Engineer: The target is a bacterial Rrf2 family transcriptional regulator.

Target sequence: MQISSRFTLAIHIFACVDTFKDDYKVTSDFIAGSTNVNPVIIRKILGQLKAAGLIEVARGTGGTTIAKPLSEITFLDIYRAVECVEENQLFHFHENPNTACPVGRNIHHVLDEKLDRVQKAMERELQSITLEDVREDLKKYLEQENNK

Starting minibinder: GKKKKKKKKKAREEKQAYRRAYLQELFAAWFDFRRYAGPDERRELYALPQQGFRLLENSDTPASLRRAEREARRLMARARRLLRAIKRRRRRR

Predicted starting complex, target first:
């Protein structure tokens, strides 16, 4: 299984809100225009981010605001907020290996620690990247465009 | 019937296309707005068309829809005049 497009859409939402907050009311329709994604999907992701305490959303035509400093919002926070299916796990072990088979009764013994190690490595890397890092990089590209 | 359902679908598609086209114009002009427009003008560029879209969405009779369409066109025309005025400020630098 792979991290869904909801993860990158969530980051795109934060980038829109931060970049345009002084110019426009950043609504789900505004964000849908930037992401080129149906507003229904954007509203679902906004609901997930709100439930995780990462944004505030006014109902109807209200705008979105970021609830915490960008340096305090990690990629792991976003992953857990929007990739809530199946307990946020990369791997989903097949059920009920046949314990009458020597391989079947031992496959968990062989794989469980290795899969956990990979999962933890992914989570550590996600924890190390913040939305402030995203803002800094986006700012550089926007400054390059503005200077042309 | 079928004719009524087809007409409703076409109207929805036209509204979505109109909204998308305007947002593309806003995105393309964003650097000009930040350089040559005040914050109230920038917010109004988004707010005027959005008000028009809300009027259309909230209309549920033929008469209220016709009134909403007229007002939405007026609001969009006002937003486009403001956009043109801001772009002219760029040319004067």
């Amino acid at each position: 299984m792979q991290i869904s497009s909801r993860f990158t859409l969530a980051i795109h939402i934060f980038a829109c809100v931060d970049t345009f907050k002084d110019d426009y009311k950043v609504t789900s329709d505004f964000i849908a225009g930037s992401t080129n994604v149906n507003p229904v999907i954007i509203r679902k992701i906004l609901g997930q981010l709100k439930a995780a305490g990462l944004i505030e959303v006014a109902r109807g035509t209200g705008g979105t605001t970021i609830a915490k400093p960008l340096s305090e919002i990690t990629f792991l926070d976003i992953y857990r907020a929007v990739e809530c299916v199946e307990e946020n796990q990369l791997f989903h072990f097949h059920e009920n290996p046949n314990t009458a088979c020597p391989v079947g009764r031992n496959i968990h013994h062989v794989l469980d620690e290795k899969l956990d190690r990979v999962q933890k490595a992914m989570e550590r890397e996600l924890q190390s990247i913040t939305l402030e890092d995203v803002r800094e990089d986006l700012k550089k590209y926007l400054e390059q465009e503005n200077n042309k | 019937g079928k004719k009524k359902k087809k007409k409703k679908k076409k109207a929805r598609e036209e509204k979505q296309a109109y909204r998308r086209a305007y947002l593309q114009e806003l995105f393309a002009a964003w650097f000009d707005f930040r350089r040559y427009a005040g914050p109230d003008e920038r917010r109004e560029l988004y707010a005027l068309p959005q008000q028009g879209f809300r009027l259309l969405e909230n209309s549920d009779t033929p008469a209220s829809l016709r009134r909403a369409e007229r007002e939405a066109r007026r609001l969009m025309a006002r937003a486009r005049r403001l956009l043109r005025a801001i772009k002219r400020r760029r040319r004067r630098r």

Analyst: All structures and outcomes here are computational predictions, with nothing measured.

Engineer: What does Arg20Tyr + Leu23Arg + Arg42Gln do to the binder?

Analyst: It is predicted to impair binding. Neither the starting design nor this variant settles convincingly on the target, so contacts cannot explain the loss. The starting sequence remains the working design.

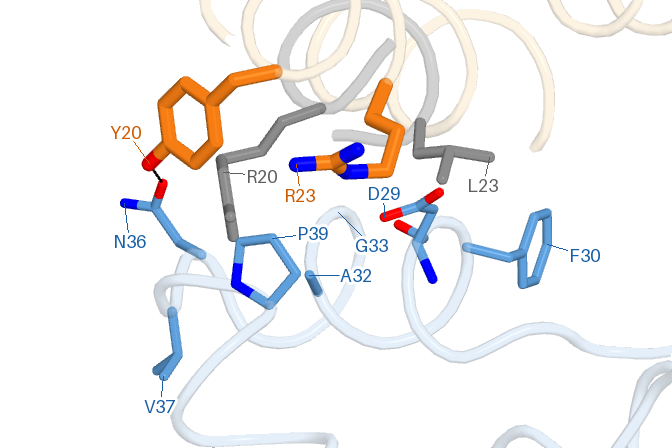
Leu23Arg and Arg20Tyr near target Asp29, Phe30 and Gly33, with the old binder overlaid on the new pose; old side chains are gray, new ones orange and target residues blue. The close-ups each come from a single predicted structure, whose polar contacts are dashed; the description keeps to bonds found in a majority of the models.

Engineer: And Arg20Gln + Arg35Lys + Glu57Trp?

Analyst: That is predicted to improve binding greatly, and it becomes the working design. A defined pose emerges, with Lys35 in the binder's first helix against target Asn146 and Trp57 in its second against target Asp29. Gln20 has no consistent partner. Replacing glutamate with tryptophan may remove repulsion near the aspartate and add packing surface, but the credit cannot be divided among these edits.

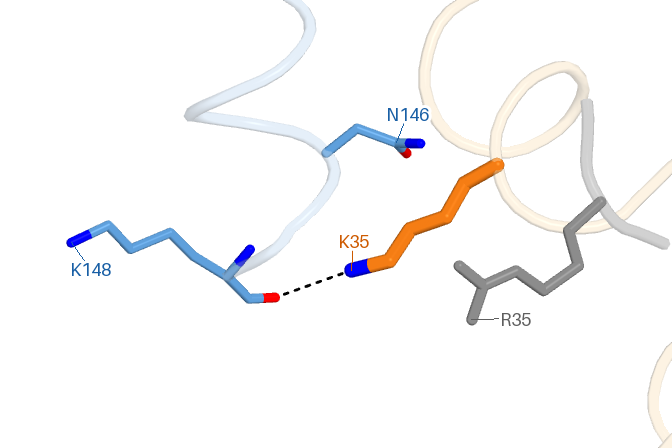
Arg35Lys near target Asn146 and Lys148, with the old binder overlaid on the new pose.

Engineer: What about Phe53Tyr, in the second helix?

Analyst: The edit is predicted to be severely damaging. Binder Phe53 rests against target Asp29 and Phe30, whereas with tyrosine no reliable pose remains. The added hydroxyl may lack room or a hydrogen-bond partner there.

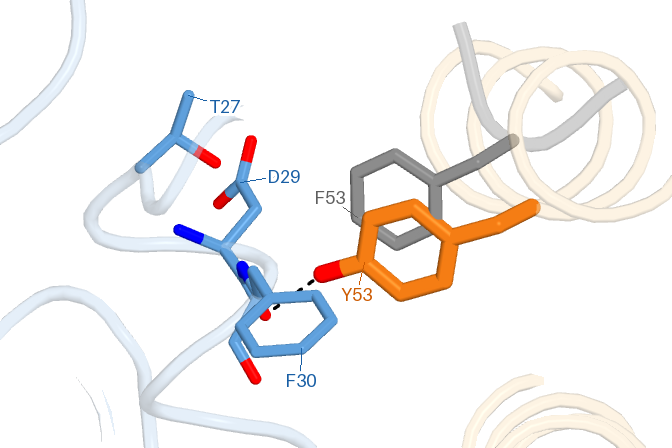
Phe53Tyr with target Thr27, Asp29 and Phe30.

Engineer: How does Leu26Tyr + Phe31Leu + Tyr46Arg fare?

Analyst: It is predicted to impair binding heavily. In the working design, Leu26 lies against target Tyr24 and Phe30, Phe31 against target Glu145, and Tyr46 against target Asp23 and Tyr24. The variant has no dependable placement, and any of these changes in size or charge could be responsible.

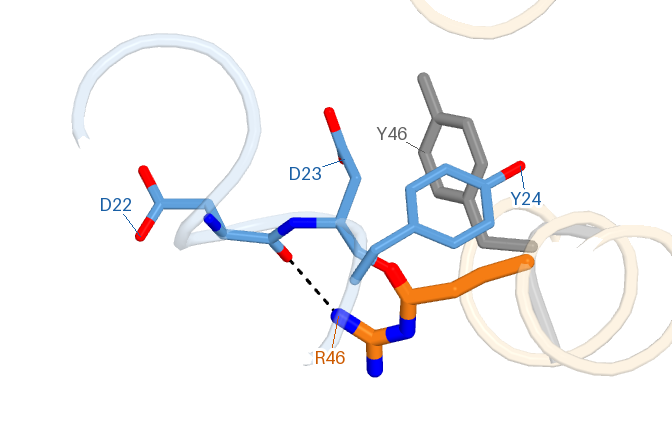
Tyr46Arg with target Asp22, Asp23 and Tyr24.

Engineer: What happens with Phe53Thr?

Analyst: This is predicted to be damaging. Threonine loses the ring's contacts with target Asp29 and Phe30, probably because it is too short. The interface also shifts: binder Arg19, Leu23 and Trp30 find new partners, but binder Phe27 leaves target Phe20, among other losses.

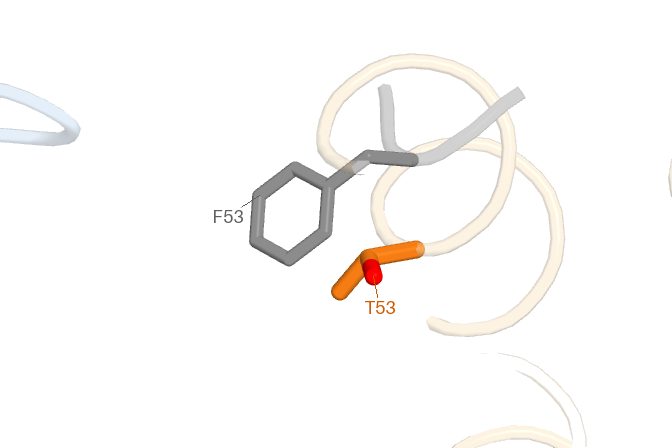
Phe53Thr, with the old binder overlaid on the new pose and no target residue near enough to draw.

Engineer: And Phe27Asn + Lys35Leu + Tyr46Leu?

Analyst: Together they are predicted to impair binding sharply, and the pose becomes uncertain. Binder Phe27 normally covers target Phe20, Phe30 and Ser34, a partly aromatic patch that a small polar asparagine would probably suit poorly. However, binder Lys35 and Tyr46 also touch the target, so the cause is not isolated.

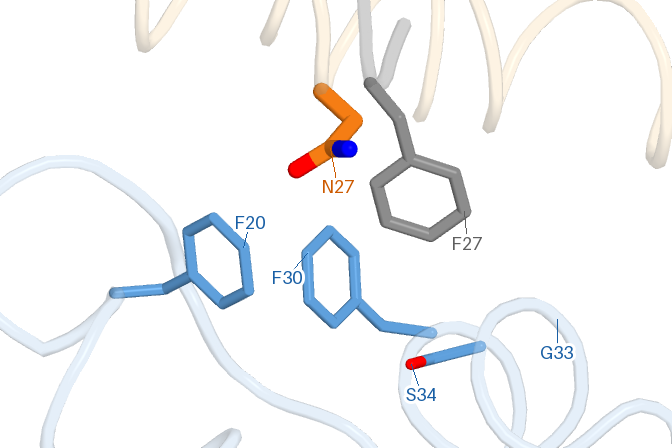
Phe27Asn with target Phe20, Phe30, Gly33 and Ser34.

Engineer: What does Trp30Phe do in the first helix?

Analyst: It is predicted to be highly damaging. Binder Trp30 nestles against target Thr19, Phe20, Asp23 and Tyr24 and hydrogen-bonds to that aspartate. With phenylalanine, no convincing pose survives. The smaller ring lacks the indole NH, so both the size and the hydrogen bond may matter.

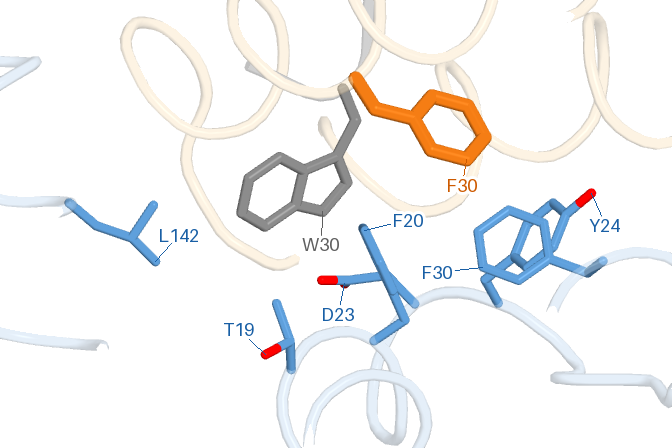
Trp30Phe with target Thr19, Phe20, Asp23 and Tyr24.

Engineer: How about Tyr46Ser, in the second helix?

Analyst: This edit is predicted to improve binding, and it joins the working design. Serine still touches target Asp23 and Tyr24, as tyrosine does, and binder Arg42 gains a salt bridge to that aspartate. Removing the bulky ring may let the helix sit more comfortably.

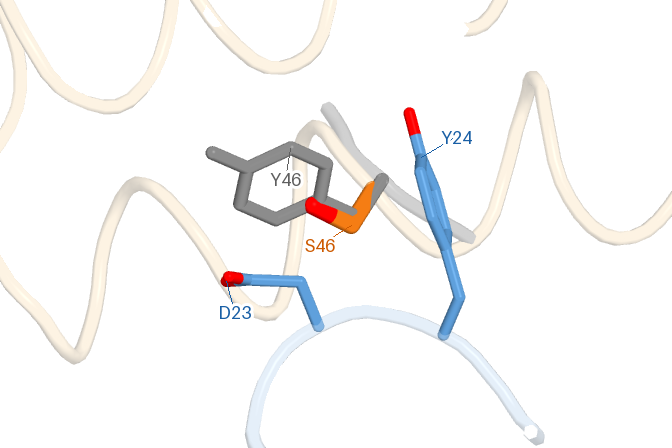
Tyr46Ser with target Asp23 and Tyr24.

Engineer: And Arg93Gln, at the binder's C-terminus?

Analyst: It is predicted to be tolerated, with essentially no change. Neither side chain engages the target consistently, and the working design keeps its arginine.

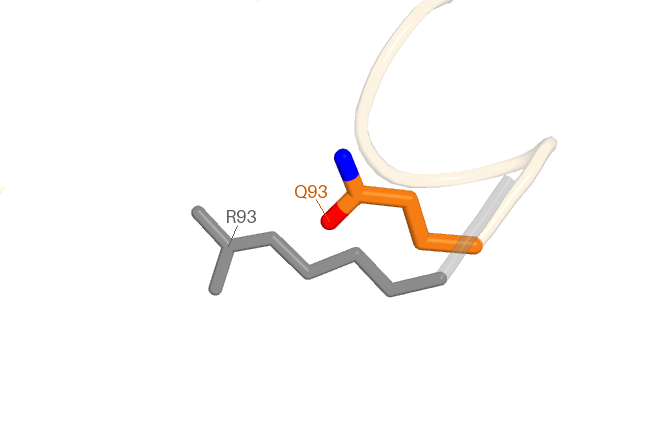
Arg93Gln, with no target residue within drawing range.

Engineer: What comes of Arg54Asp, in the second helix?

Analyst: The swap is predicted to be advantageous and is carried forward. Arginine has no lasting target contact, while aspartate just grazes target Lys25. Binder Gln50 also loses its packing against target Tyr24. Contacts alone explain little, but negative charge plausibly suits the nearby lysine better than positive charge does.

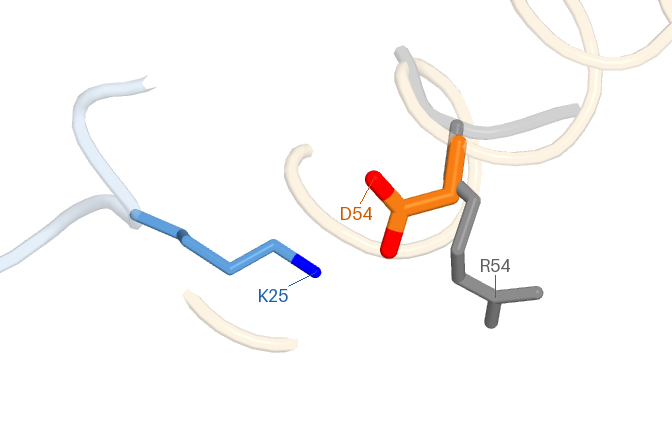
Arg54Asp with target Lys25.

Engineer: What about Gly38Thr, in the loop between the helices?

Analyst: Predicted binding is about the same. Neither residue holds on to the target, and although binder Gln50 regains target Tyr24, the edit is not kept.

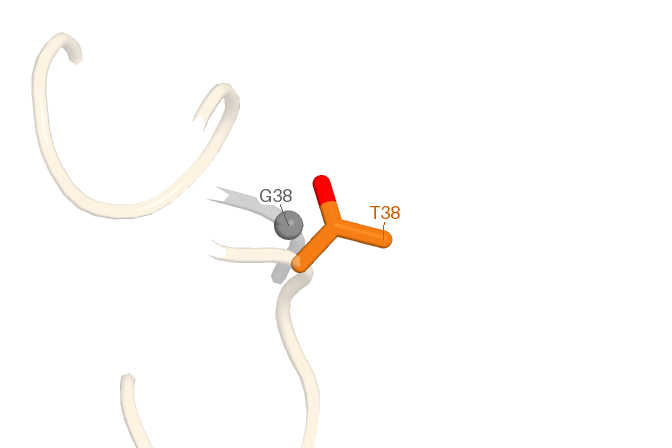
Gly38Thr, with no target residue close enough to show.

Engineer: How does Ala29Phe + Phe33Met + Gln50Trp compare?

Analyst: The combination is predicted to be neutral and is not adopted. Binder residue 29 only brushes target Tyr24 either way, while Met33 reaches target Asp23. Trp50 preserves glutamine's packing and hydrogen bond to the backbone of target Lys25, and adds packing on target Tyr24. New polar contacts appear too, including a salt bridge from binder Arg34 to target Asp23, so a richer interface need not improve the prediction.

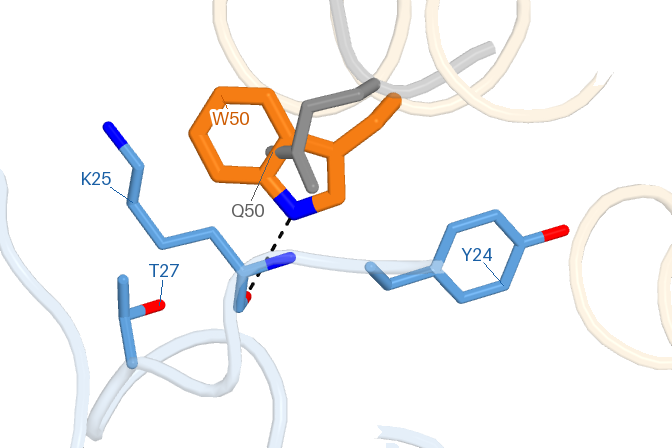
Gln50Trp with target Tyr24, Lys25 and Thr27.

Engineer: And Arg19Leu, in the first helix?

Analyst: It is predicted to impair binding severely. Neither residue makes a steady target contact, so direct interactions do not account for that. Binder Phe53 does lose target Phe30, which suggests an indirect effect on how the helices sit.

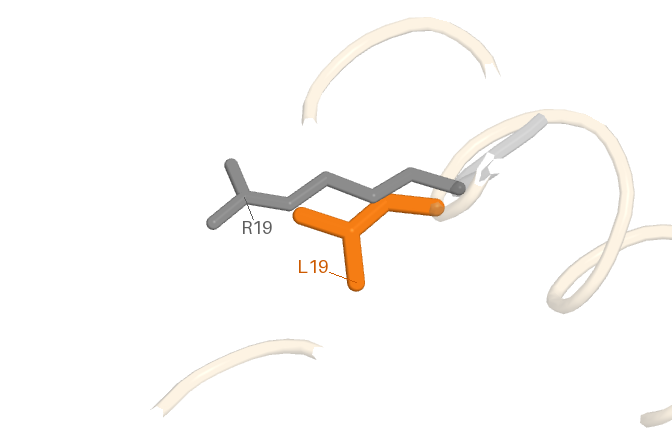
Arg19Leu, with no target residue near enough to appear.

Engineer: What does Leu26Gln do?

Analyst: This is predicted to be tolerated without a gain, so leucine stays. Glutamine retains the packing on target Tyr24 and Phe30, perhaps through its methylene groups, and the backbone hydrogen bond to that tyrosine persists. Elsewhere, binder Asp54 gains a salt bridge to target Lys25 while binder Arg42 loses its bridge to target Asp23.

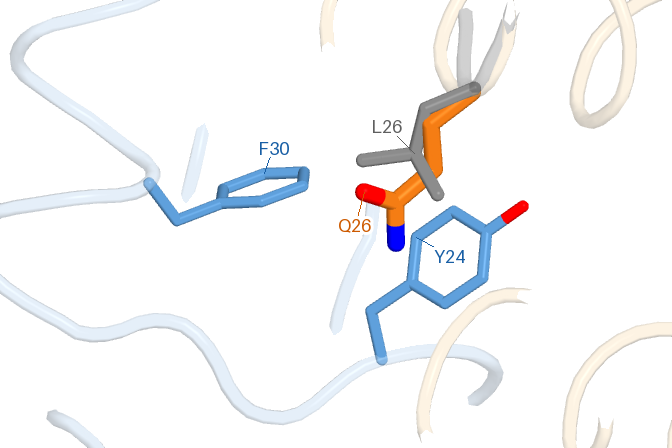
Leu26Gln with target Tyr24 and Phe30.

Engineer: How about Leu23Met + Ser46Gln + Phe53Leu?

Analyst: That variant is predicted to be very damaging. Binder Met23 still meets target Gly33, and binder Gln46 even adds a hydrogen bond to target Asp23. However, Leu53 touches target Phe30 without reaching target Asp29, and binder Leu26 loses its backbone hydrogen bond. Losing the ring at 53 fits the earlier results there, though the other edits may contribute.

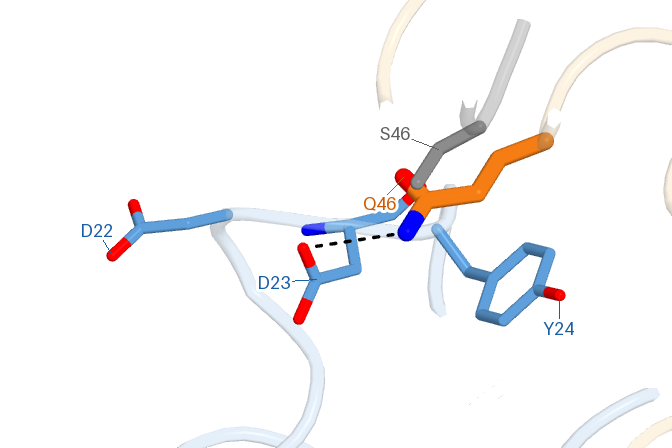
Ser46Gln with target Asp22, Asp23 and Tyr24.

Engineer: And Ser59Ala, in a binder loop?

Analyst: No real change in binding is predicted. Neither residue has a regular target partner, and serine stays.

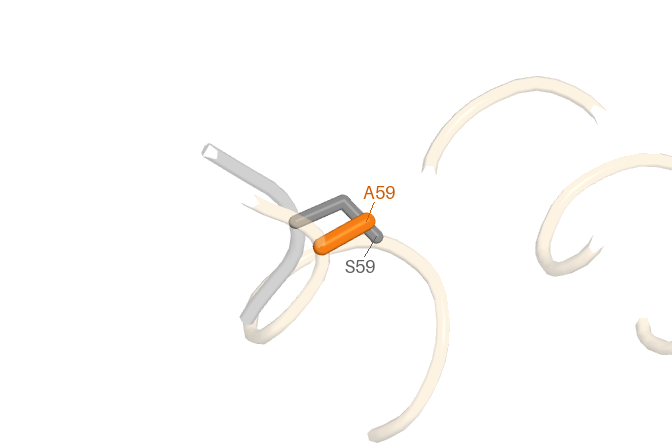
Ser59Ala, with no target residue close enough to draw.

Engineer: What happens with Leu26Met + Phe27Asp + Gln50Met?

Analyst: They are predicted to impair binding greatly. Binder Asp27 gives up phenylalanine's contacts with target Phe20, Phe30, Gly33 and Ser34. Met26 keeps target Tyr24 but loses target Phe30, and Met50 trades the packing and hydrogen bond at target Lys25 for contact with that tyrosine. A charge facing the aromatic patch is a likely culprit, though it is not tested alone.

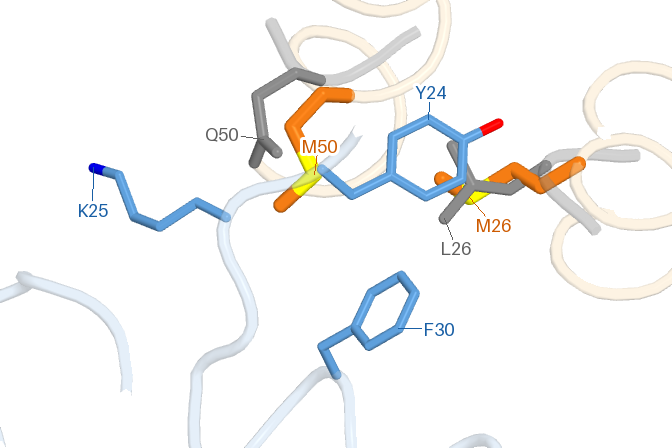
Leu26Met and Gln50Met with target Tyr24, Lys25 and Phe30.

Engineer: Which design is best overall?

Analyst: The one carrying Arg20Gln + Arg35Lys + Tyr46Ser + Arg54Asp + Glu57Trp. It has a confidently modelled interface and is predicted to bind far better than the start.

Final sequence: GKKKKKKKKKAREEKQAYRQAYLQELFAAWFDFRKYAGPDERRELSALPQQGFDLLWNSDTPASLRRAEREARRLMARARRLLRAIKRRRRRR

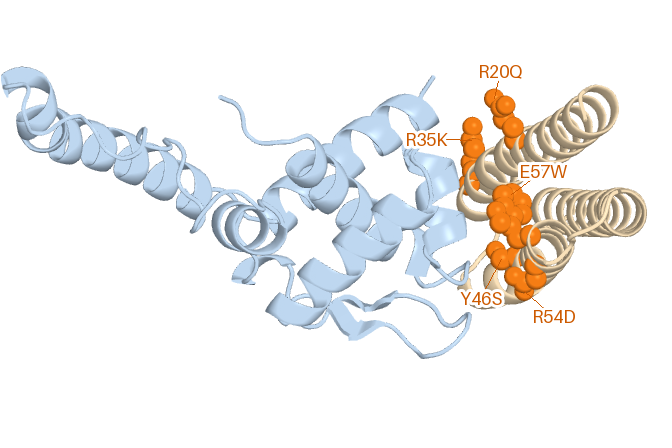
The final complex, with the target pale blue, the binder pale orange and side chains that differ from the start as orange spheres.

Engineer: What does this target want from a binder?

Analyst: The predictions favor aromatic packing around target Phe20, Tyr24 and Phe30. Binder Trp30 and Phe53 have the clearest support, since even close substitutes fare badly. Binder Phe27 also covers this patch, though its replacements come only in combinations. Binder position 26 accepts leucine or glutamine. Around this core, binder Leu23 meets target Gly33, Phe31 meets target Glu145 and Asn146, and Trp57 meets target Asp29.

Along the target's loop, the predictions favor small serine over tyrosine at binder position 46, and aspartate over arginine at 54. Binder Gln50 hydrogen-bonds to the backbone of target Lys25, and Arg42 pairs with target Asp23, although that bridge appears dispensable.

They argue against shrinking the binder's core aromatics, making them more polar, or replacing binder Arg19 with leucine despite its lack of direct contact. The edits at binder positions 38, 59 and 93 offer no predicted gain.